Scientist: The residue that stands out at this site is the serine on which acyl carrier proteins normally bear their phosphopantetheine arm. Our target is an acyl carrier protein from Betaproteobacteria, and the binder is an 87-residue miniprotein.

Target sequence: MMNAQDDIFDRVNKTLRSVIPKSSREAAIGLETDLQALGMDSLNFLEFLLALEDEFGLQLTDDVLRLKAVRTVSDALELVRCAEAGSST

Starting binder: STREIMAAVRRAFRQYYKEQLKGHNAIQNPIEREIDRLEAEGSGAALAEARRLKEIIAQMRRDFMKVINPKIDEYLALMRALERLAQ

Here is the predicted structure of the unmutated complex.
């Protein structure tokens, strides 16, 4: 049985691969992967946030506009989880 | 109400930011396609030109962030001030 956590992880990783530099797109990506180690800079981070919104139907929060608020893939998953929980109304 | 103003400011800033990224990418994306063409050609002259274009992109990205970072700071300061007024 596929669970929601595997689906969210796969969709976040797909989104991440769409914005990181070509040189990083074949890298192994796991929960503890540091986004900056994948070549994420402030500009592709902004692109990543917009792409997450499109993928999940979310709105950006003010807290995430700064790169250091989201360091790892796990942080990005938690951002999506929190935003989806808040949008259930 | 002040809360309604805050929501409008947030929407306006997000739209501004989205448009700035779109504008930047409209310039960077064609340059990246030219780099791809030059690297596929592979001559010494083509590879030298590809390196030059990569430096132009790197500078464009730095310039974009020099504009956007102060705008983010201004937006966050405005939202904090509006929050104080809403109390």

What surrounds that serine?

Colleague: The target's S42 lies beside a nonpolar patch of L43, L46, L50 and L65, bordered by acidic D41, E47, E53, D54 and D62 and basic K22 and R66. Two binder helices cover it. All structures and binding outcomes here are computed, not measured.

Scientist: The first trial changes the binder's second helix with R61→M and M79→Q. Would it hold the target more firmly?

Colleague: No, far less firmly, by prediction. R61 forms a salt bridge with the target's D41 and rests against L43, while M79 only grazes D62. Methionine cannot keep that bridge, which may matter, but the variant has no reliable pose to interpret.

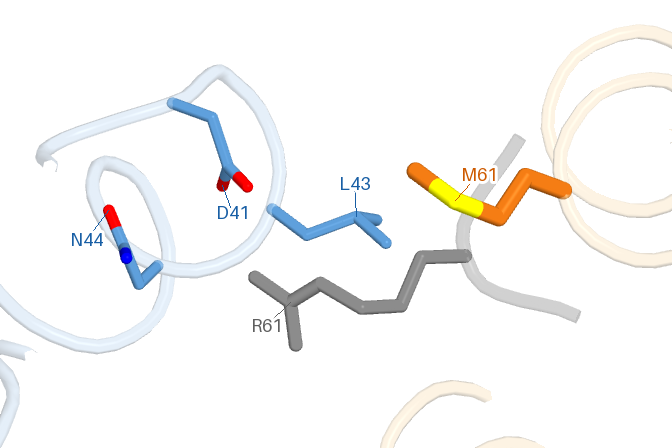
R61→M near the target's D41, L43 and N44, with the old side chain gray, the new one orange and target residues blue. Each close-up shows one of several predicted models, with close polar atoms joined by dashes; the discussion ignores those that don't recur across predictions.

Scientist: Do H24→F and N25→R, in the first helix, improve binding?

Colleague: Yes, a predicted improvement. F24 meets the target's L43 as histidine did, with a greasier ring, and R25 turns a hydrogen bond to E47 into a salt bridge. Both suit their partners, so the credit cannot be divided. This becomes the best design so far.

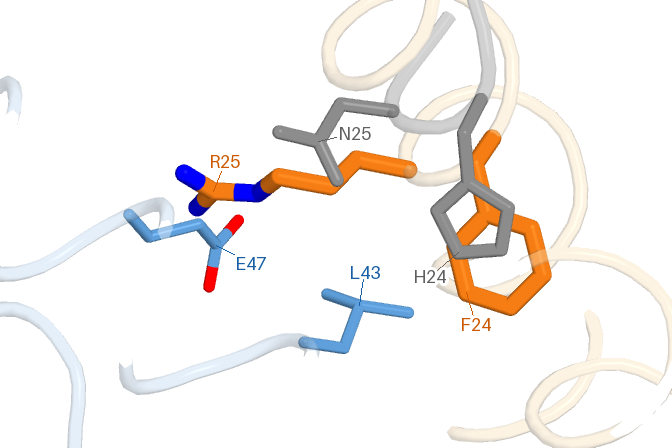
H24→F and N25→R beside the target's L43 and E47.

Scientist: Are F64→L and M65→G likely to make that design stickier?

Colleague: No, likely far less sticky. L64 still reaches the target's L43, but glycine gives up methionine's contacts with S42, L43 and L46. It probably leaves a hollow over the nonpolar patch and may loosen the helix. The binder's F24 also slips off L43.

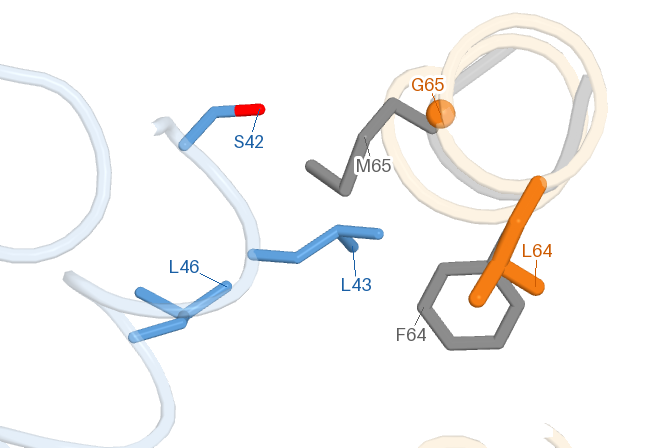
F64→L and M65→G with the target's S42, L43 and L46.

Scientist: Would I regret ordering R14→Q with Y75→F?

Colleague: Probably; predicted binding gets worse. R14 bridges the target's E53 and D62 and hydrogen-bonds to the L60 backbone, whereas glutamine only hydrogen-bonds to E53. F75 stays on L65 but lacks the hydroxyl that bonded to D62. Both changes withdraw partners from the same acid.

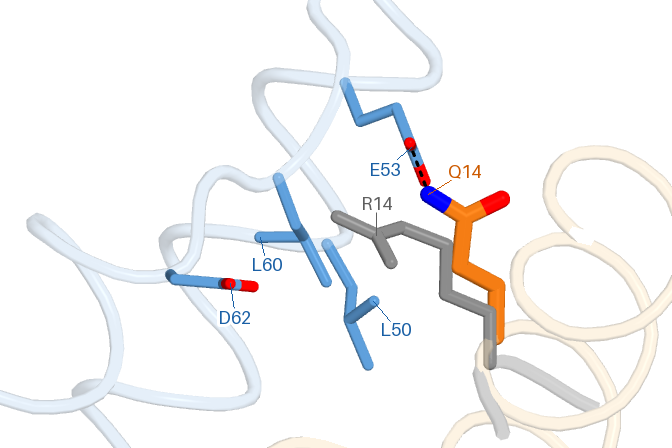
R14→Q among the target's L50, E53, L60 and D62.

Scientist: Would switching to L21→M and F64→W improve our hit?

Colleague: No, it is predicted to be a lateral move. M21 lies against the target's L43 and E47 as leucine did, and W64 still covers L43. Elsewhere the binder's F13 gains L46 while F24 loses L43. These substitutes seem tolerated, but we keep the best design so far.

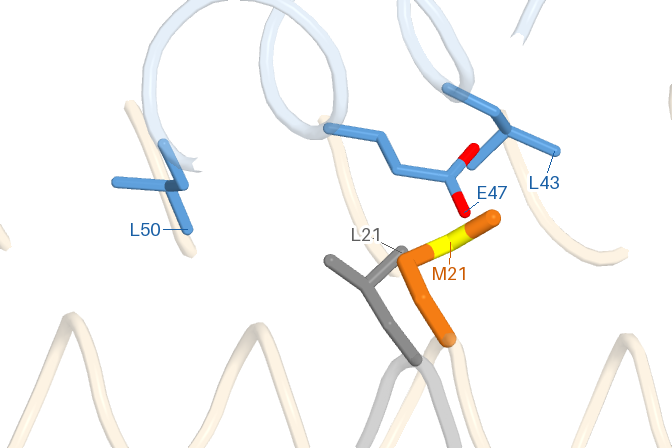
L21→M beside the target's L43, E47 and L50.

Scientist: Is L21→I with R61→M a gain, a loss or neutral?

Colleague: A predicted loss. I21 keeps leucine's contacts with the target's L43 and E47. M61 still touches L43, but the bridge to D41 is gone. That missing charge is a plausible cause, although isoleucine's branched shape could contribute.

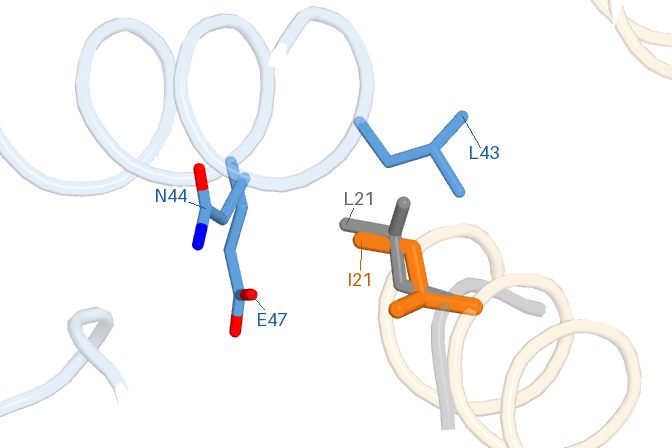
L21→I near the target's L43, N44 and E47, with the old binder laid onto the new pose.

Scientist: With R10→K and Y75→F, would the grip be firmer?

Colleague: No, the predicted grip is weaker. K10 preserves the salt bridge to the target's D62 but leaves Q59. F75 rests on D62 and L65 without tyrosine's hydrogen bond, and the binder's I72 loses L46. Both trials containing F75 fare worse, but neither isolates it.

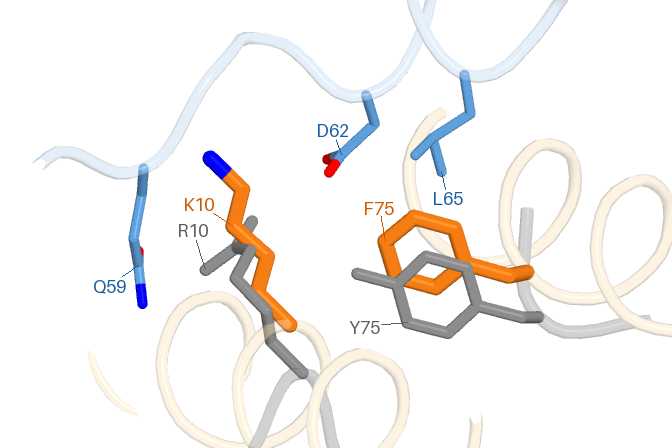
R10→K and Y75→F with the target's Q59, D62 and L65.

Scientist: Does the variant with D36→Q and F64→S represent an improvement?

Colleague: No, a predicted regression. Neutral glutamine barely reaches the target's K22, where aspartate made a salt bridge. Small, polar serine only brushes L43, which phenylalanine covered. Either the lost charge pair or the exposed leucine could account for it.

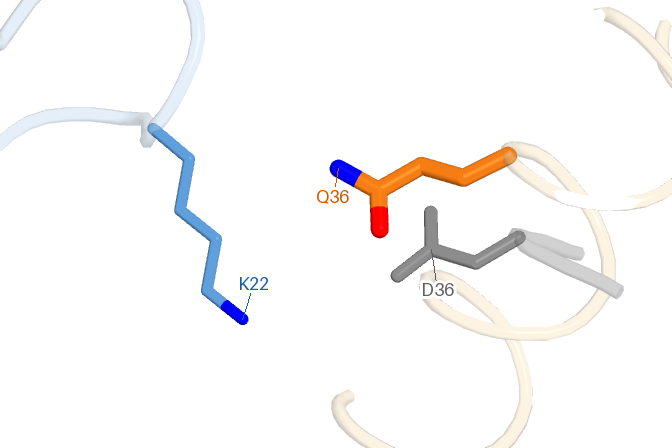
D36→Q next to the target's K22.

Scientist: Are F24→Y and R61→K likely to add stickiness?

Colleague: No, they likely reduce it. Y24 still sits on the target's L43, and K61 still bridges D41, but lysine loses arginine's contact with L43. Position 61 may need arginine's broad, flat tip as well as its charge, or the added hydroxyl at 24 may be unwelcome.

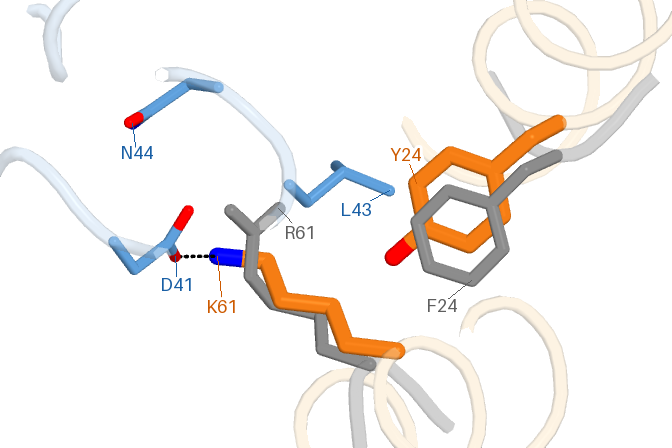
F24→Y and R61→K near the target's D41, L43 and N44.

Scientist: Would ordering L76→T with M79→H be a mistake?

Colleague: Not really; predicted binding is about unchanged. L76 lies against the target's D62 and L65, while threonine only skims D62. Position 79 hardly touches D62 either way. The binder's R10 and Y75 also lose their bonds to D62, while R14 gains a bridge to D54, perhaps compensating. Neither change is kept.

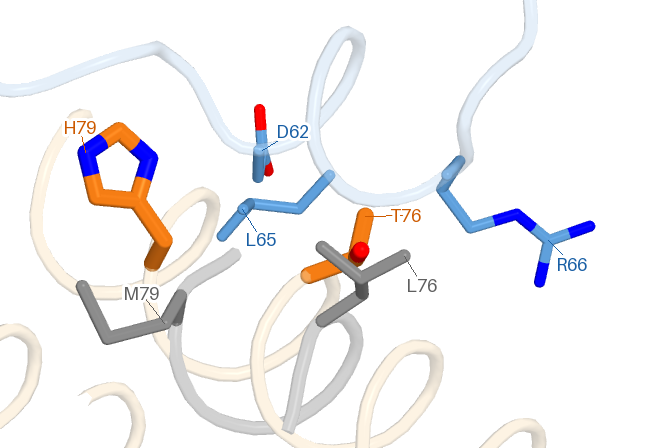
L76→T and M79→H by the target's D62, L65 and R66.

Scientist: Would adopting Y17→L and N69→Y give us a better hit?

Colleague: Yes, a large predicted improvement, and both changes enter the best design so far. Y17 lay on the target's L46 and L50; leucine only grazes L50 and L65, while the binder's L21 now reaches L46. N69 had no lasting contact, and tyrosine settles against S42 and R66. Less bulk at 17 may let the helices seat better, or the new ring may help; this trial cannot separate them.

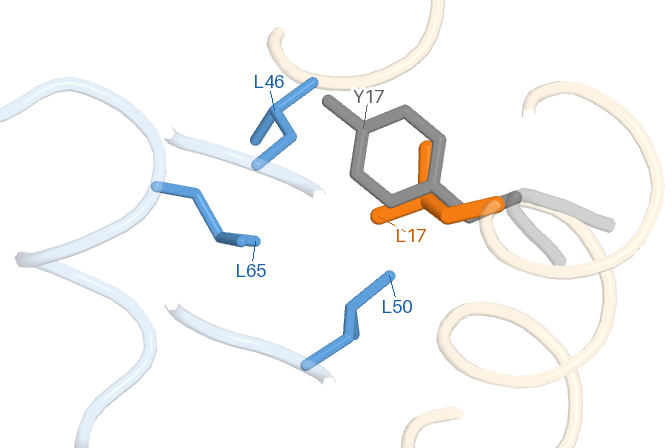
Y17→L facing the target's L46, L50 and L65.

Scientist: How would you label R14→N with L17→T: gain, loss or neutral?

Colleague: Loss, as modelled. Short, neutral asparagine keeps only a hydrogen bond to the target's E53, surrendering both salt bridges and the bond to the L60 backbone. T17 does touch L46 and L50, but puts a hydroxyl among leucines. The result echoes the earlier glutamine at 14.

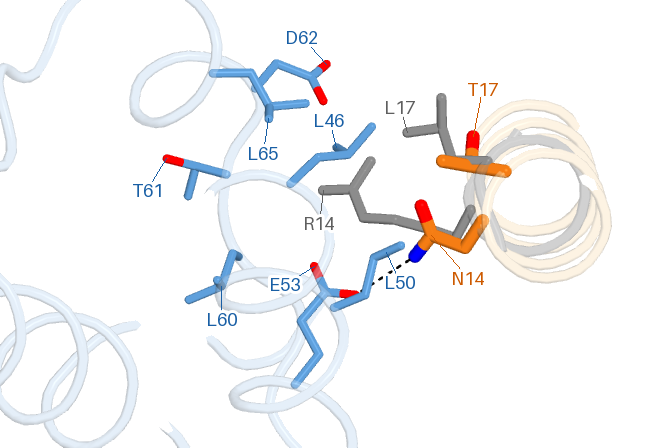
R14→N and L17→T with the target's L46, L50, E53, L60, T61, D62 and L65.

Scientist: Would F24→M and Y69→D make the binder hold on more firmly?

Colleague: No, about as firmly as before, by prediction. M24 barely meets the target's L43. D69 trades the ring's contacts with S42 and R66 for a salt bridge and a backbone hydrogen bond to R66. Charge pairing may stand in for packing here. F24 and Y69 stay.

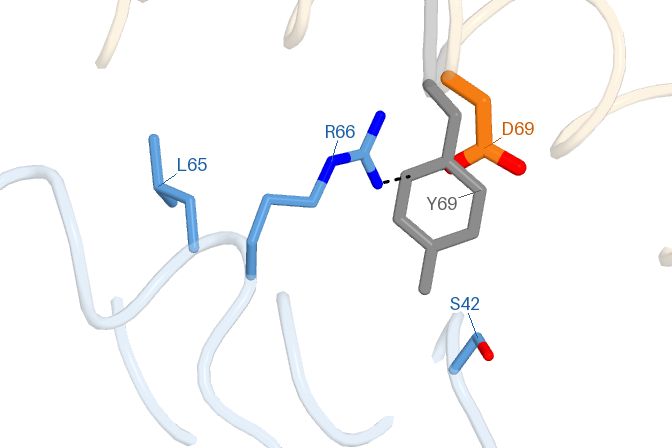
Y69→D beside the target's S42, L65 and R66.

Scientist: Is R14→K with R61→P an improvement?

Colleague: No, the prediction is a regression. K14 bridges the target's E53 and D54 but lets go of D62, L50 and the L60 backbone; lysine cannot spread hydrogen bonds as widely as arginine. P61 touches L43, loses the D41 bridge and probably strains its helix.

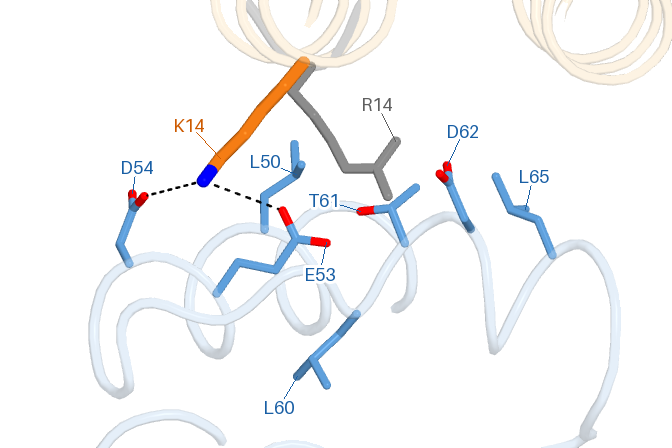
R14→K among the target's L50, E53, D54, L60, T61, D62 and L65.

Scientist: Should I expect a stickier binder from F64→Y and D73→R?

Colleague: No, expect a less sticky one. Y64 keeps the contact with the target's L43. D73, however, paired with the target's R66, and arginine finds no stable partner. The binder's R80 also ends up near R66, so attraction plausibly gives way to repulsion, though the new hydroxyl could matter too.

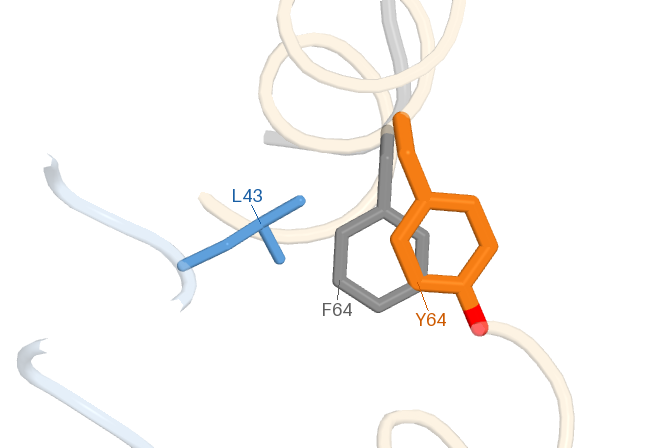
F64→Y against the target's L43.

Scientist: Would I regret ordering R51→E with Y69→D?

Colleague: Not really; predicted binding stays about level, and neither is carried forward. Position 51 makes no lasting target contact with either charge. This time D69 makes none either, so the ring's contacts with the target's S42 and R66 vanish at little apparent cost. That hints that L17 drove much of the earlier gain, without proving it.

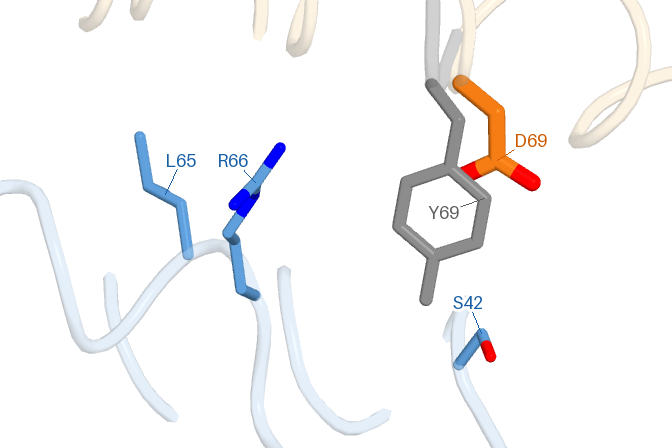
Y69→D near the target's S42, L65 and R66.

Scientist: Would moving to R10→Y and R61→Y improve our hit?

Colleague: No, it is a large predicted setback. Y10 hydrogen-bonds to the target's E53 and touches Q59, but arginine's bridges to E53 and D62 are lost. Y61 lies on D41 and L43 and bonds to the S42 backbone, without the D41 bridge. Neutral contacts apparently cannot replace positive charge against these acids.

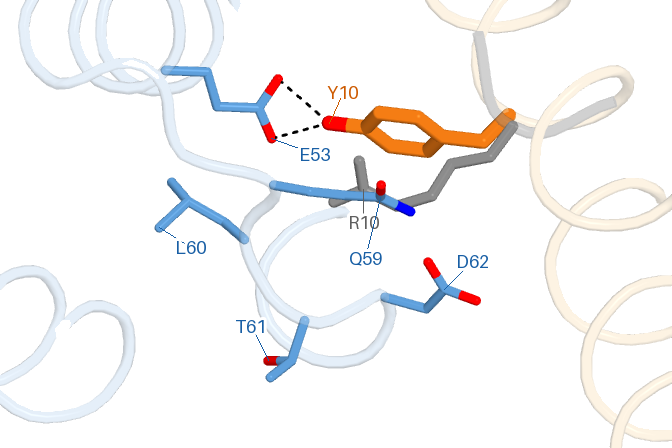
R10→Y with the target's E53, Q59, L60, T61 and D62.

Scientist: Gain, loss or neutral for L17→G with I72→A?

Colleague: A large predicted loss. I72 nestles against the target's L46, L65 and R66, and alanine is too short to hold any of them. G17 only skims L50, and the binder's M65 loses L46. Shrinking both probably hollows out the nonpolar center, and glycine may also destabilize the helix.

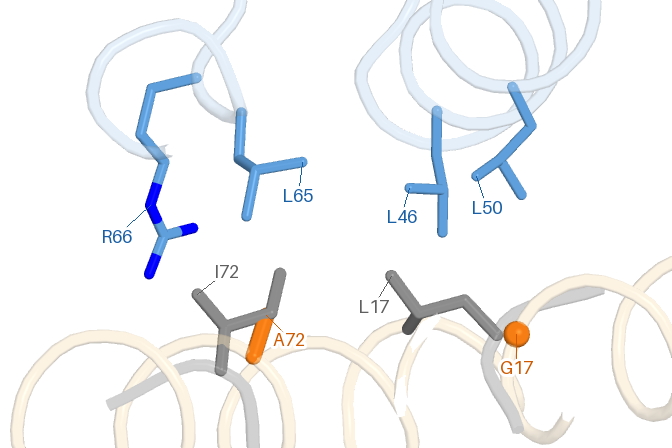
L17→G and I72→A facing the target's L46, L50, L65 and R66.

Scientist: With Y75→D and L76→V, would the hold be firmer?

Colleague: No, it is predicted to be about as firm. D75 loses tyrosine's hydrogen bond to the target's D62 and its contact with L65, and puts a like charge beside D62. V76 touches D62 and D63 instead of D62 and R66. The contacts do not explain why this costs so little, but it argues against Y75 being essential. Neither change is kept.

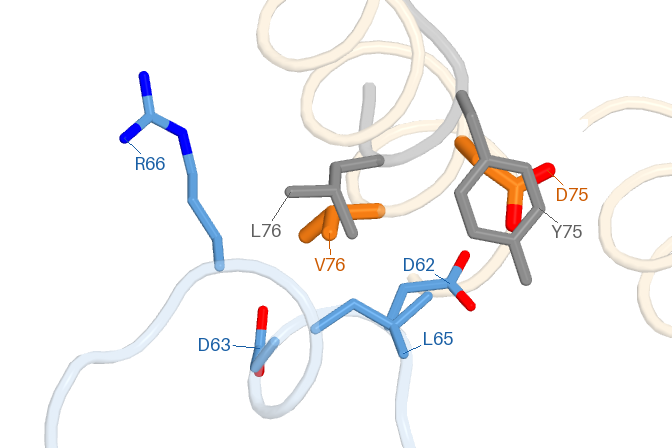
Y75→D and L76→V by the target's D62, D63, L65 and R66.

Scientist: Which design comes out best overall?

Colleague: The one carrying Y17→L, H24→F, N25→R and N69→Y. It is predicted to bind far better than the start, with a confidently modelled interface.

Final binder: STREIMAAVRRAFRQYLKEQLKGFRAIQNPIEREIDRLEAEGSGAALAEARRLKEIIAQMRRDFMKVIYPKIDEYLALMRALERLAQ

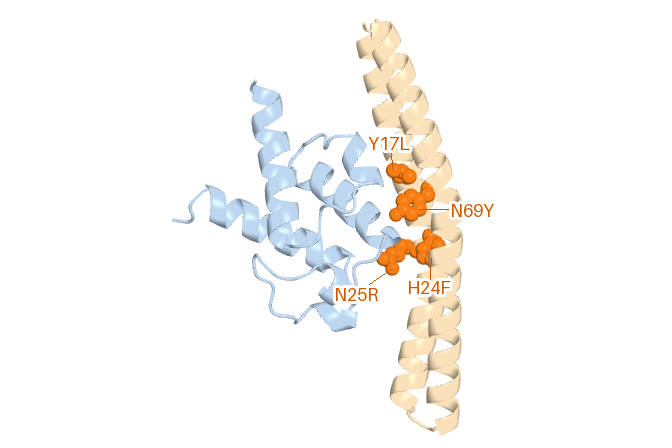
The final complex, target pale blue and binder pale orange, with side chains that differ from the start as orange spheres.

Scientist: So what does this target want from a binder?

Colleague: The predictions favor a filled nonpolar center with matched charges around it, though the changes came in pairs, so single-position lessons are inferences. The binder's L21, F24, F64, M65 and I72 cover the target's L43, L46 and L65, and leucine at 17 appears to fit well nearby.

Around that center, they favor binder arginines: R10 and R14 for the target's E53 and D62, R25 for E47, and R61 for D41. The binder's acidic D36 and D73 complement the target's K22 and R66. Positions 51, 69 and 76 look more forgiving.

They disfavor glycine, alanine or serine in the center, positive charge facing the target's R66, and replacing the arginines at 10, 14 or 61, even with lysine.